Editing a minibinder against a Cryptococcus J domain-containing protein

This site asks a binder to cover a few nonpolar side chains set among many charged ones. The target is a J domain-containing protein from Cryptococcus, and its mostly helical surface mixes leucine and valine with lysine, arginine, glutamate and aspartate. Covering such a surface pushes water away from charged groups, which then need new partners.

Target sequence: MSSAAVDSAIKQSANDLAKELEVERVLKAFKLNPYDILDLPLSATESDVKKQYRKKSLLIHPDKYKHERGLEAFDFLKKAHDHLIDLDKRKDIDMIMTHARTQVLKTILGSGFSTNVADDDPRLANLSPPFEQQVRAKGREILVEDELARRRKTKLAYANEGAEKAKAEAEIASRKRKLEEQSKWEGE

Starting binder, 63 residues: SIRKLFREFLDDLDEEEFASAYQAYKKGNAREVIEKWLKKNGKDPSKAKELEELMAEYFGDED

Predicted structure:
């Protein structure tokens, strides 16, 4: 076996491993946070989002890599991309993640810290767990609370719809009884 | 499929049930919540392990 053939086989194995690891990373990412799914920092621009989505979706594309759950991971990447390019949805998630970052900073630095603390501030170095991981963990808690609020609003919307329908049905039944009573009186 | 069943599980939870599922996930005791849901909805209880794995993925299995 030639040296060139051995080198080619090693490169192919490394490429397949990278694809496998990316599918698994996406499948295990927290599904309510598009930044976790796309593996992007909060500072990502719209251009960064599009580039990252293209890079990752091409890496694990079903035509180039066969994986039992590859299409599922591919779809998660697409949904995360669509979330971050939608201006209203991105504004909502960015507000949540900025709030999470502020709360983590308050925990680490205490009250009275400057709001302009950069990610590379020495006071944030060497944290265990790392600062970014702490921000993502806090964001997870807030995003779950946001999902709870969405489910509460959905339940309230269904209850109001049912109440309005019941009220309308009662009014129709009342009108029907009045008409039947009036018809009985007039016919008799 | 198991992934369709997991979507049914997630979509069926109201606010309190979703909160309870998340807390059970954090405590490592999600299996019991899933088993109760499967029984309540007439689903195959042997699916509980697979649903627990999907639930861990949903909430982010790695720190």
């Amino acid at each position: 076996m030639s040296s060139a053939a051995v080198d080619s086989a090693i490169k192919q194995s490394a490429n397949d491993l990278a694809k496998e690891l990316e599918v698994e990373r996406v499948l295990k990412a927290f599904k309510l946070n598009p930044y976790d799914i796309l593996d992007l920092p909060l500072s990502a621009t719209e251009s960064d989002v599009k580039k990252q989505y293209r890079k990752k979706s091409l890496l694990i594309h079903p035509d180039k890599y066969k994986h039992e759950r590859g299409l599922e991971a591919f779809d998660f990447l697409k949904k995360a991309h669509d979330h971050l390019i939608d201006l209203d949805k991105r504004k909502d998630i960015d507000m949540i993640m900025t709030h999470a970052r502020t709360q983590v900073l308050k925990t680490i630095l205490g009250s009275g810290f400057s709001t302009n603390v950069a990610d590379d501030d020495p006071r944030l170095a060497n944290l265990s767990p790392p600062f970014e991981q702490q921000v993502r963990a806090k964001g997870r808690e807030i995003l779950v609370e946001d999902e709870l609020a969405r489910r509460r609003k959905t339940k309230l919307a269904y209850a109001n719809e049912g109440a309005e329908k019941a009220k309308a049905e009662a009014e129709i039944a009342s009108r029907k009884r009045k008409l039947e009573e009036q018809s009985k009186w007039e016919g008799e | 499929s198991i992934r369709k069943l997991f979507r049914e599980f997630l979509d069926d939870l109201d606010e309190e049930e979703f909160a309870s599922a998340y807390q059970a996930y954090k405590k490592g005791n999600a299996r019991e919540v899933i088993e109760k849901w499967l029984k309540k909805n007439g689903k195959d209880p042997s699916k509980a392990k697979e649903l627990e794995e999907l639930m861990a993925e949903y909430f982010g299995d790695e720190d």

At the start, the binder's helix 2 lies against target V144, E147, L148, R151 and R152. Its helix 4 meets target L27, K31, L32 and R69, and its helix 1 reaches target E72. Each step edits the parent, meaning the best design so far, and is compared with it. Every structure, and every gain, loss or tie in binding, is computed rather than measured.

Step 1. E53K on this binder gives tighter predicted binding. Binder E53, in helix 4, has no lasting contact with the target, and the new lysine sits close to target R69. Neighbouring positive charges would ordinarily repel, so the contacts do not explain the gain. E53K is carried forward.

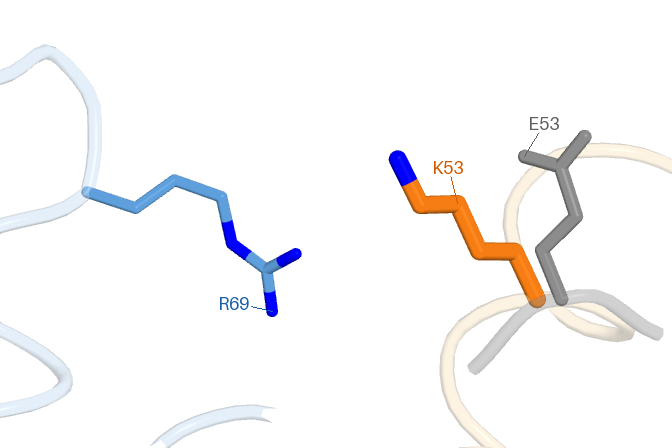
E53K beside target R69, with the old side chain in gray, the new one in orange and target residues in blue. The close-ups each come from a single predicted structure, whose polar contacts are dashed; only those that persist from model to model count as bonds in the text.

Step 2. With L10A/D14S, the binder is expected to bind far less tightly. In the parent, L10 in helix 1 makes a backbone hydrogen bond to target R151, and loop residue D14 grazes target R151 and K155. The variant cannot be placed reliably on the target. Alanine may weaken packing within the binder, or serine may forfeit a useful charge attraction, but the two effects are not separated. Both edits are dropped.

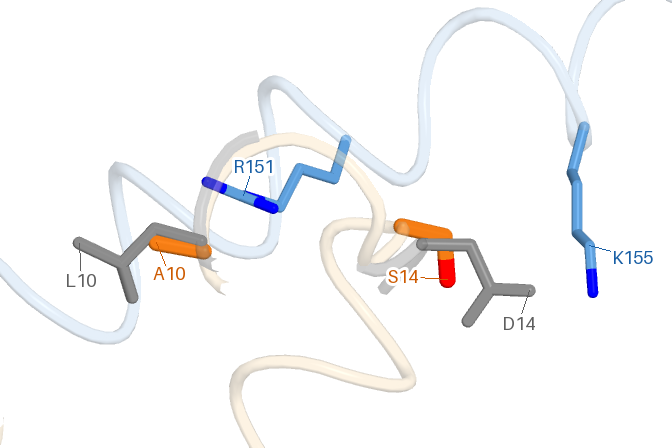
L10A/D14S laid onto the parent's pose, with target R151 and K155.

Step 3. As long as D14S/Y22H is included, the binder is predicted to underperform the parent. Binder Y22, in helix 2, hydrogen-bonds to target E141 and rests against E141 and V144. Histidine keeps only the V144 contact, while binder S14 still brushes target R151 but no longer K155. Binder K26 also loses its salt bridge to target E141, and binder F59 its backbone hydrogen bond to target R140. The shorter ring plausibly fails to reach E141, though D14S may share the cost. The parent stays.

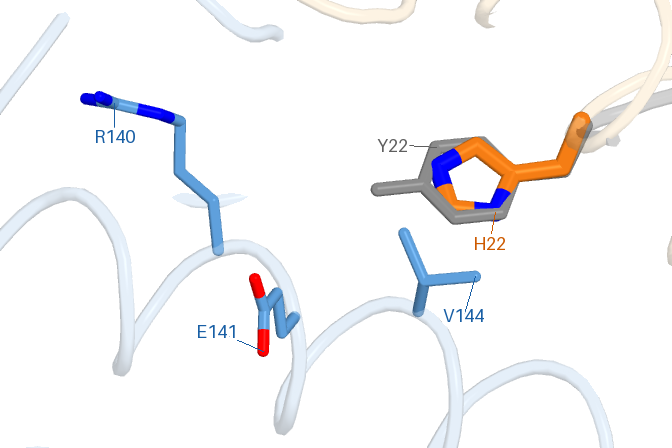
Y22H with target R140, E141 and V144.

Step 4. Once E15D/E57L is in the sequence, predicted affinity is much lower. Binder E15, in helix 2, lies along target L148, R151 and R152 and forms a salt bridge with R152. Binder E57, in helix 4, rests on target L27 and K28, makes a backbone hydrogen bond to K31 and pairs with R69. One edit shortens an acid and the other removes one, and no dependable bound arrangement emerges. Either could be responsible, and neither is kept.

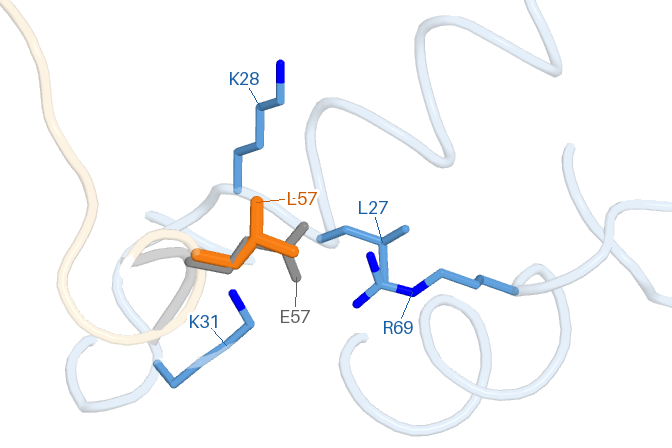
E57L laid onto the parent's pose, with target L27, K28, K31 and R69.

Step 5. Once F59M is made, the modelled binder grips the target far more loosely than the parent does. Binder F59, in helix 4, sits against target V144 and makes a backbone hydrogen bond to R140. Methionine contacts target F30 instead, and binder Y22 and K26 lose their hold on target E141. The rigid aromatic ring probably helps seat helix 2 in a way that a flexible chain cannot. F59 stays.

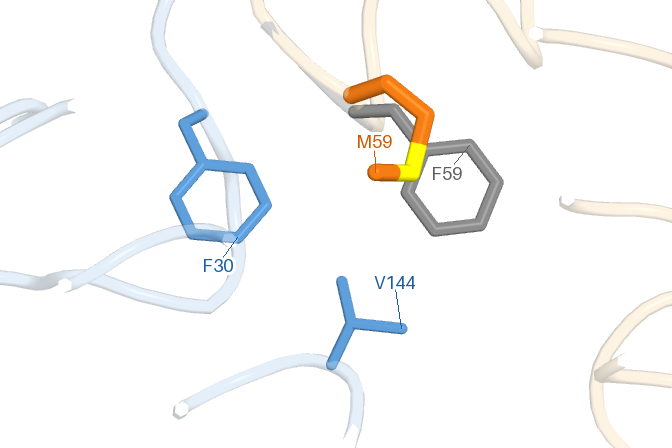
F59M with target F30 and V144.

Step 6. Under E15D alone, computed affinity for the target drops sharply. The parent's glutamate spans target L148 and R151 and pairs with R152, whereas the aspartate variant has no convincing placement. The charge is unchanged, so the likely cause is the missing methylene, which cuts both reach and packing surface. This edit suffices for a loss like that in step 4, although that does not clear E57L. It is discarded.

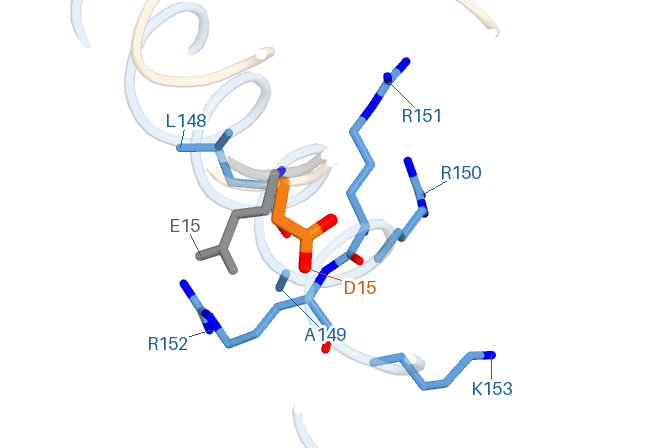
E15D laid onto the parent's pose, with target residues including L148, R151 and R152.

Step 7. Y58W/G60K on this binder gives much looser predicted binding. Binder Y58, in helix 4, shares a backbone-to-backbone hydrogen bond with target K31 and leans on K31 and L32. Binder G60, in the following loop, skims target K28, A29, F30 and R140. The variant's position on the target is uncertain. Both edits add bulk, and lysine brings positive charge near basic residues, so crowding or repulsion may be involved. Neither is carried forward.

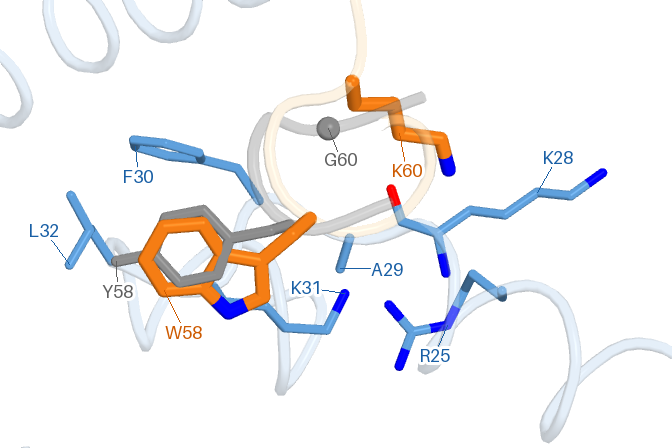
Y58W/G60K laid onto the parent's pose, with target residues including K28, F30, K31 and L32.

Step 8. With E15K, the binder is expected to bind far less tightly. The acid that pairs with target R152 becomes a positive group, and no reliable complex is predicted. Lysine is long enough to cover target L148, but it is presumably repelled by R151 and R152. Together with step 6, this suggests that both length and charge matter here. The parent keeps E15.

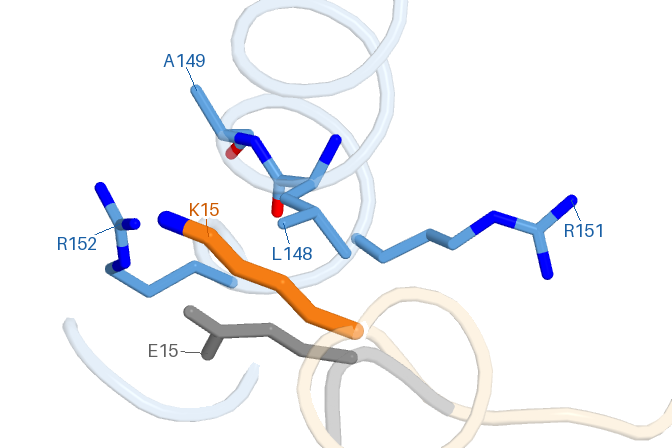
E15K laid onto the parent's pose, with target L148, A149, R151 and R152.

Step 9. As long as Y58H is included, the binder is predicted to bind more weakly than the parent. Histidine preserves the backbone hydrogen bond and packing with target K31 but gives up tyrosine's contact with L32. The links from binder Y22 and K26 to target E141 also disappear. A smaller, more polar ring seems a poorer cover for the leucine, with effects that may spread across the interface. The edit is dropped.

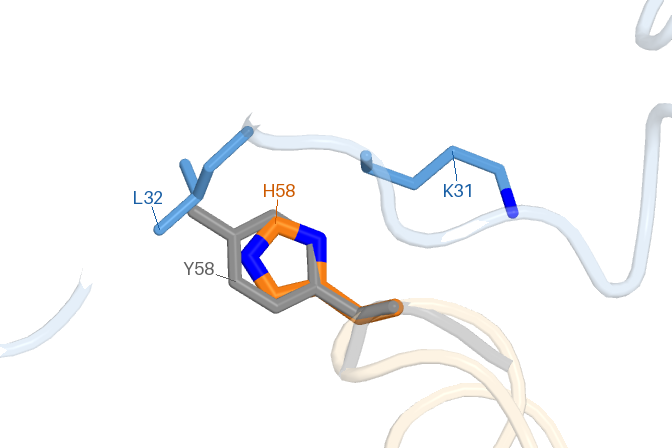
Y58H with target K31 and L32.

Step 10. Once E57K is in the sequence, modelled affinity is much lower. Binder E57 pairs with target R69 amid L27, K28 and K31, and the lysine variant cannot be positioned with confidence. Reversing the charge in such basic surroundings probably turns attraction into repulsion. The same substitution is favored at binder position 53, where the glutamate has no salt bridge to the target to lose. E57 stays.

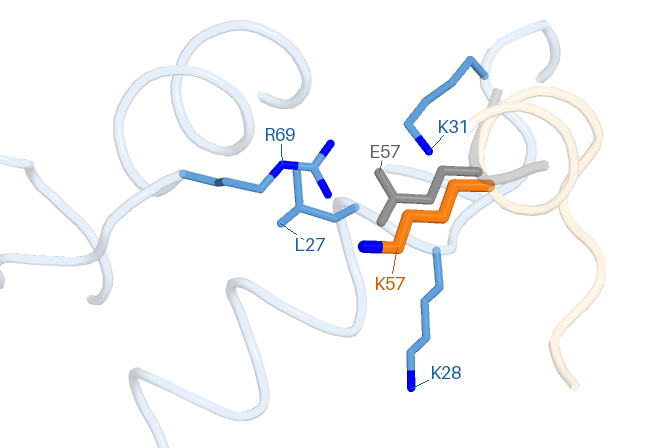
E57K with target L27, K28, K31 and R69.

Step 11. Once I34V/L54R is made, the binder is predicted to grip the target more tightly than the parent does. Binder L54, in helix 4, only grazes target R69 and E72. Arginine forms a salt bridge with E72 and lies against R69 despite their like charges. Binder position 34, in helix 3, has no persistent target contact before or after. The new salt bridge is the likelier source of the gain, but it is not isolated from I34V. Both edits are carried forward.

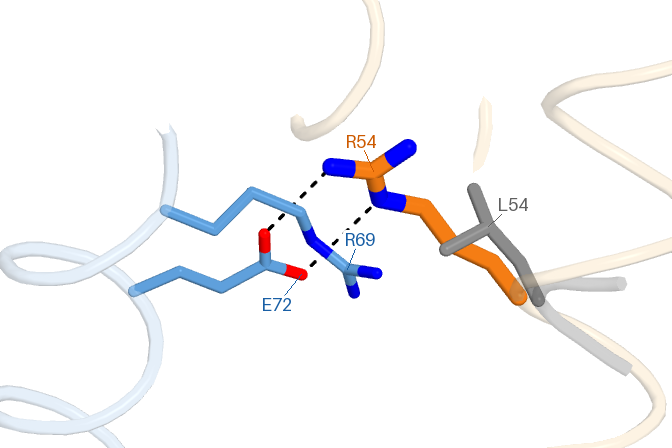
L54R with target R69 and E72.

Step 12. Under R3M/E15Q, predicted affinity goes down. In binder helix 1, methionine keeps R3's packing against target E72 but loses its salt bridge with D75, along with a like-charge approach to K79. Binder Q15 lies against target L148, R151 and R152 without glutamate's salt bridge to R152. Either missing ion pair could account for the decline. It is milder than with E15D or E15K, perhaps because glutamine keeps glutamate's length without adding positive charge. Neither edit is kept.

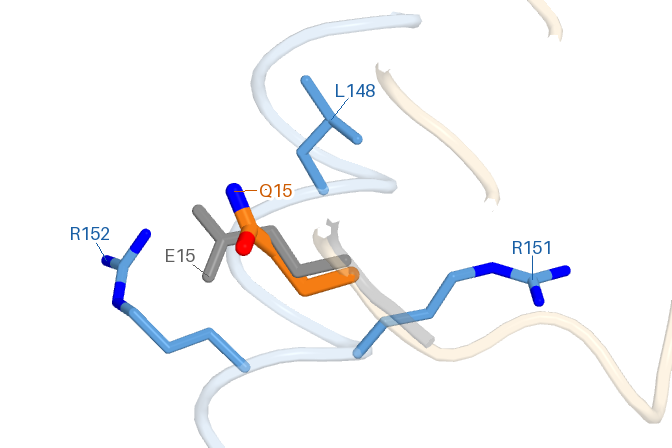
E15Q with target L148, R151 and R152.

Step 13. D63Q on this binder leaves predicted binding about the same as the parent's. The binder's C-terminal aspartate has no stable target contact in this parent, and glutamine merely brushes target R140. A loosely engaged chain end probably gains little from either side chain. The parent keeps D63.

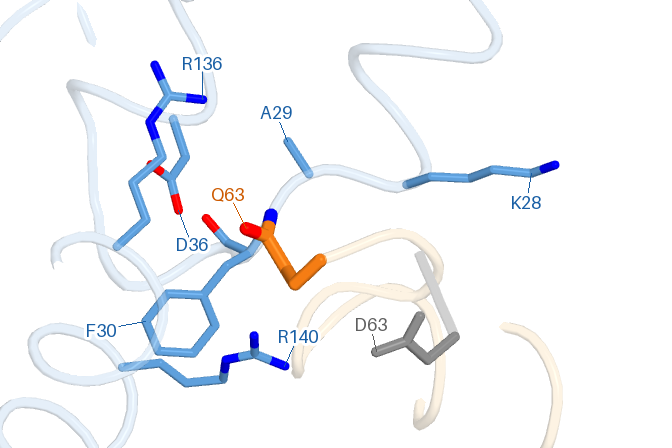
D63Q, with the parent laid onto the new pose and target residues including K28, F30 and R140.

Step 14. With Y25T/E62A, the binder is expected to bind more tightly. In binder helix 2, threonine gives up Y25's faint contact with target R140. In the binder's tail, A62 settles against target K28, whereas E62 has no steady partner. Binder D61 trades its backbone hydrogen bond and packing with target K28 for a salt bridge with R140, and binder R54 stops packing against target R69. The smaller side chains may let the tail rearrange, though neither edit can be credited alone. Both are carried forward.

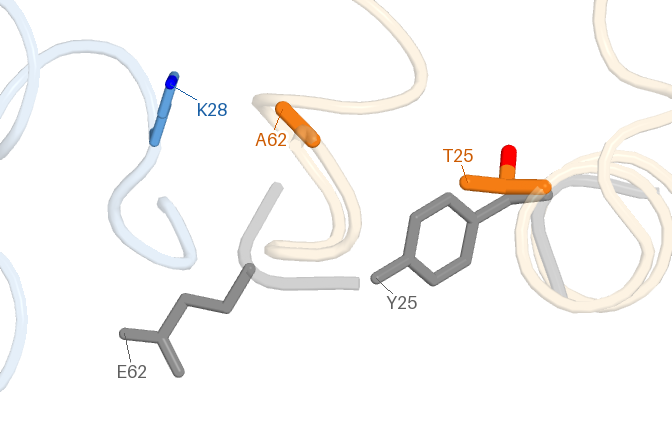
Y25T/E62A, with the parent laid onto the new pose and target K28.

Step 15. As long as R3K/L13Q is included, the binder is predicted to track the parent closely. Binder K3 retains arginine's salt bridge with target D75 but not its packing against E72. Binder loop residue 13 makes a backbone hydrogen bond to target R151 as either leucine or glutamine. Keeping these polar links may be why so little changes. The parent stays.

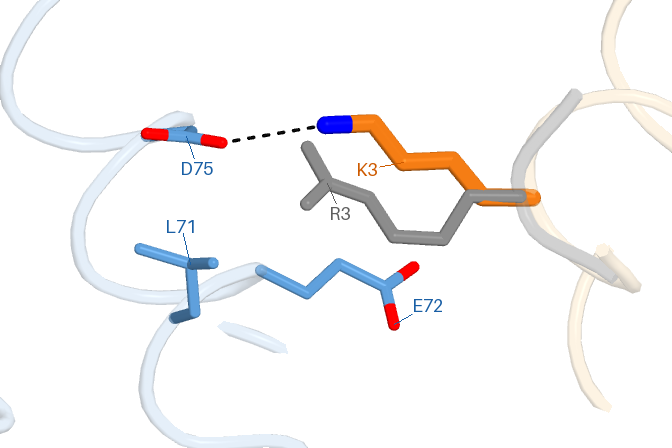
R3K with target L71, E72 and D75.

Step 16. Once E57I/G60I is in the sequence, computed affinity is far lower. Isoleucine cannot reproduce binder E57's salt bridge with target R69, and at binder position 60 it puts a branched side chain where glycine skims target K28, A29, F30 and R140. No trustworthy bound structure results. Lost charge pairing, crowding or a stiffer loop could each contribute. Both edits are discarded.

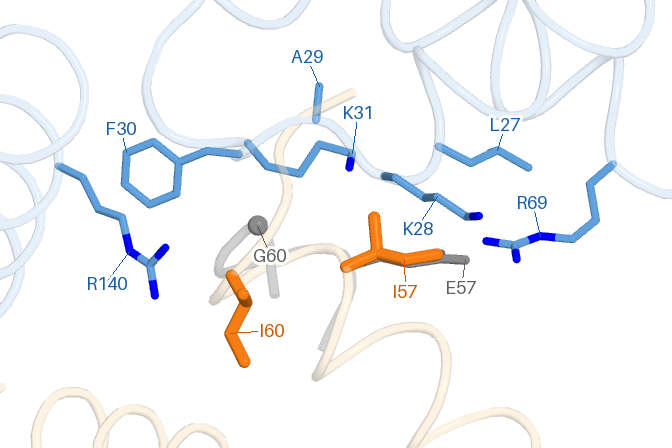
E57I/G60I laid onto the parent's pose, with target residues including K28, F30, R69 and R140.

The best design overall comes from step 14 and carries Y25T/I34V/E53K/L54R/E62A. It is predicted to bind far better than the starting binder, and its interface is modelled with confidence.

Final binder: SIRKLFREFLDDLDEEEFASAYQATKKGNAREVVEKWLKKNGKDPSKAKELEKRMAEYFGDAD

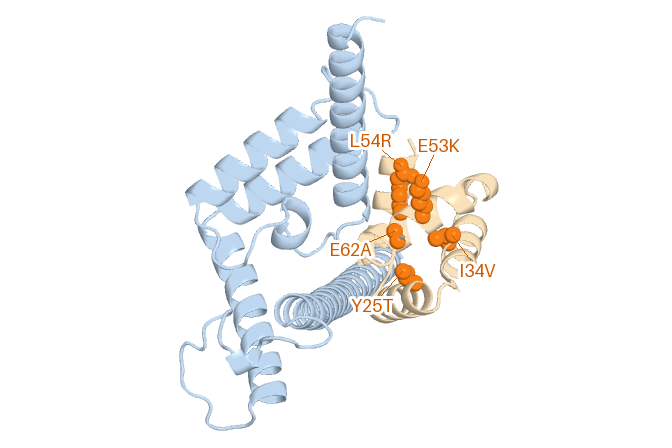
The final complex, with the target in pale blue, the binder in pale orange and the side chains changed from the start as orange spheres.

The predictions favor a binder that meets this target's arginines with glutamates and covers its nonpolar patches with aromatic rings. Binder E15 pairs with target R152, and binder E57 with target R69. Binder F59 and Y22 cover target V144, with the tyrosine also hydrogen-bonding to E141, while binder Y58 covers target K31 and L32. Binder F18 lies on target E147, L148 and R151, though no edit tests it.

Around that core, the predictions favor arginine or lysine at binder position 3, facing target D75. They also favor lysine at binder position 53, for reasons the contacts leave open. Binder R54, facing target E72, and smaller residues at binder positions 25 and 62 are supported only as parts of paired edits. Binder positions 13 and 63 tolerate glutamine.

On the binder, the predictions argue against shortening E15, reversing the charge of E15 or E57, replacing F59 with methionine, or replacing Y58 with histidine. On the less direct evidence of paired edits, they also disfavor histidine at 22, a nonpolar residue at 57 and a bulky side chain in place of G60.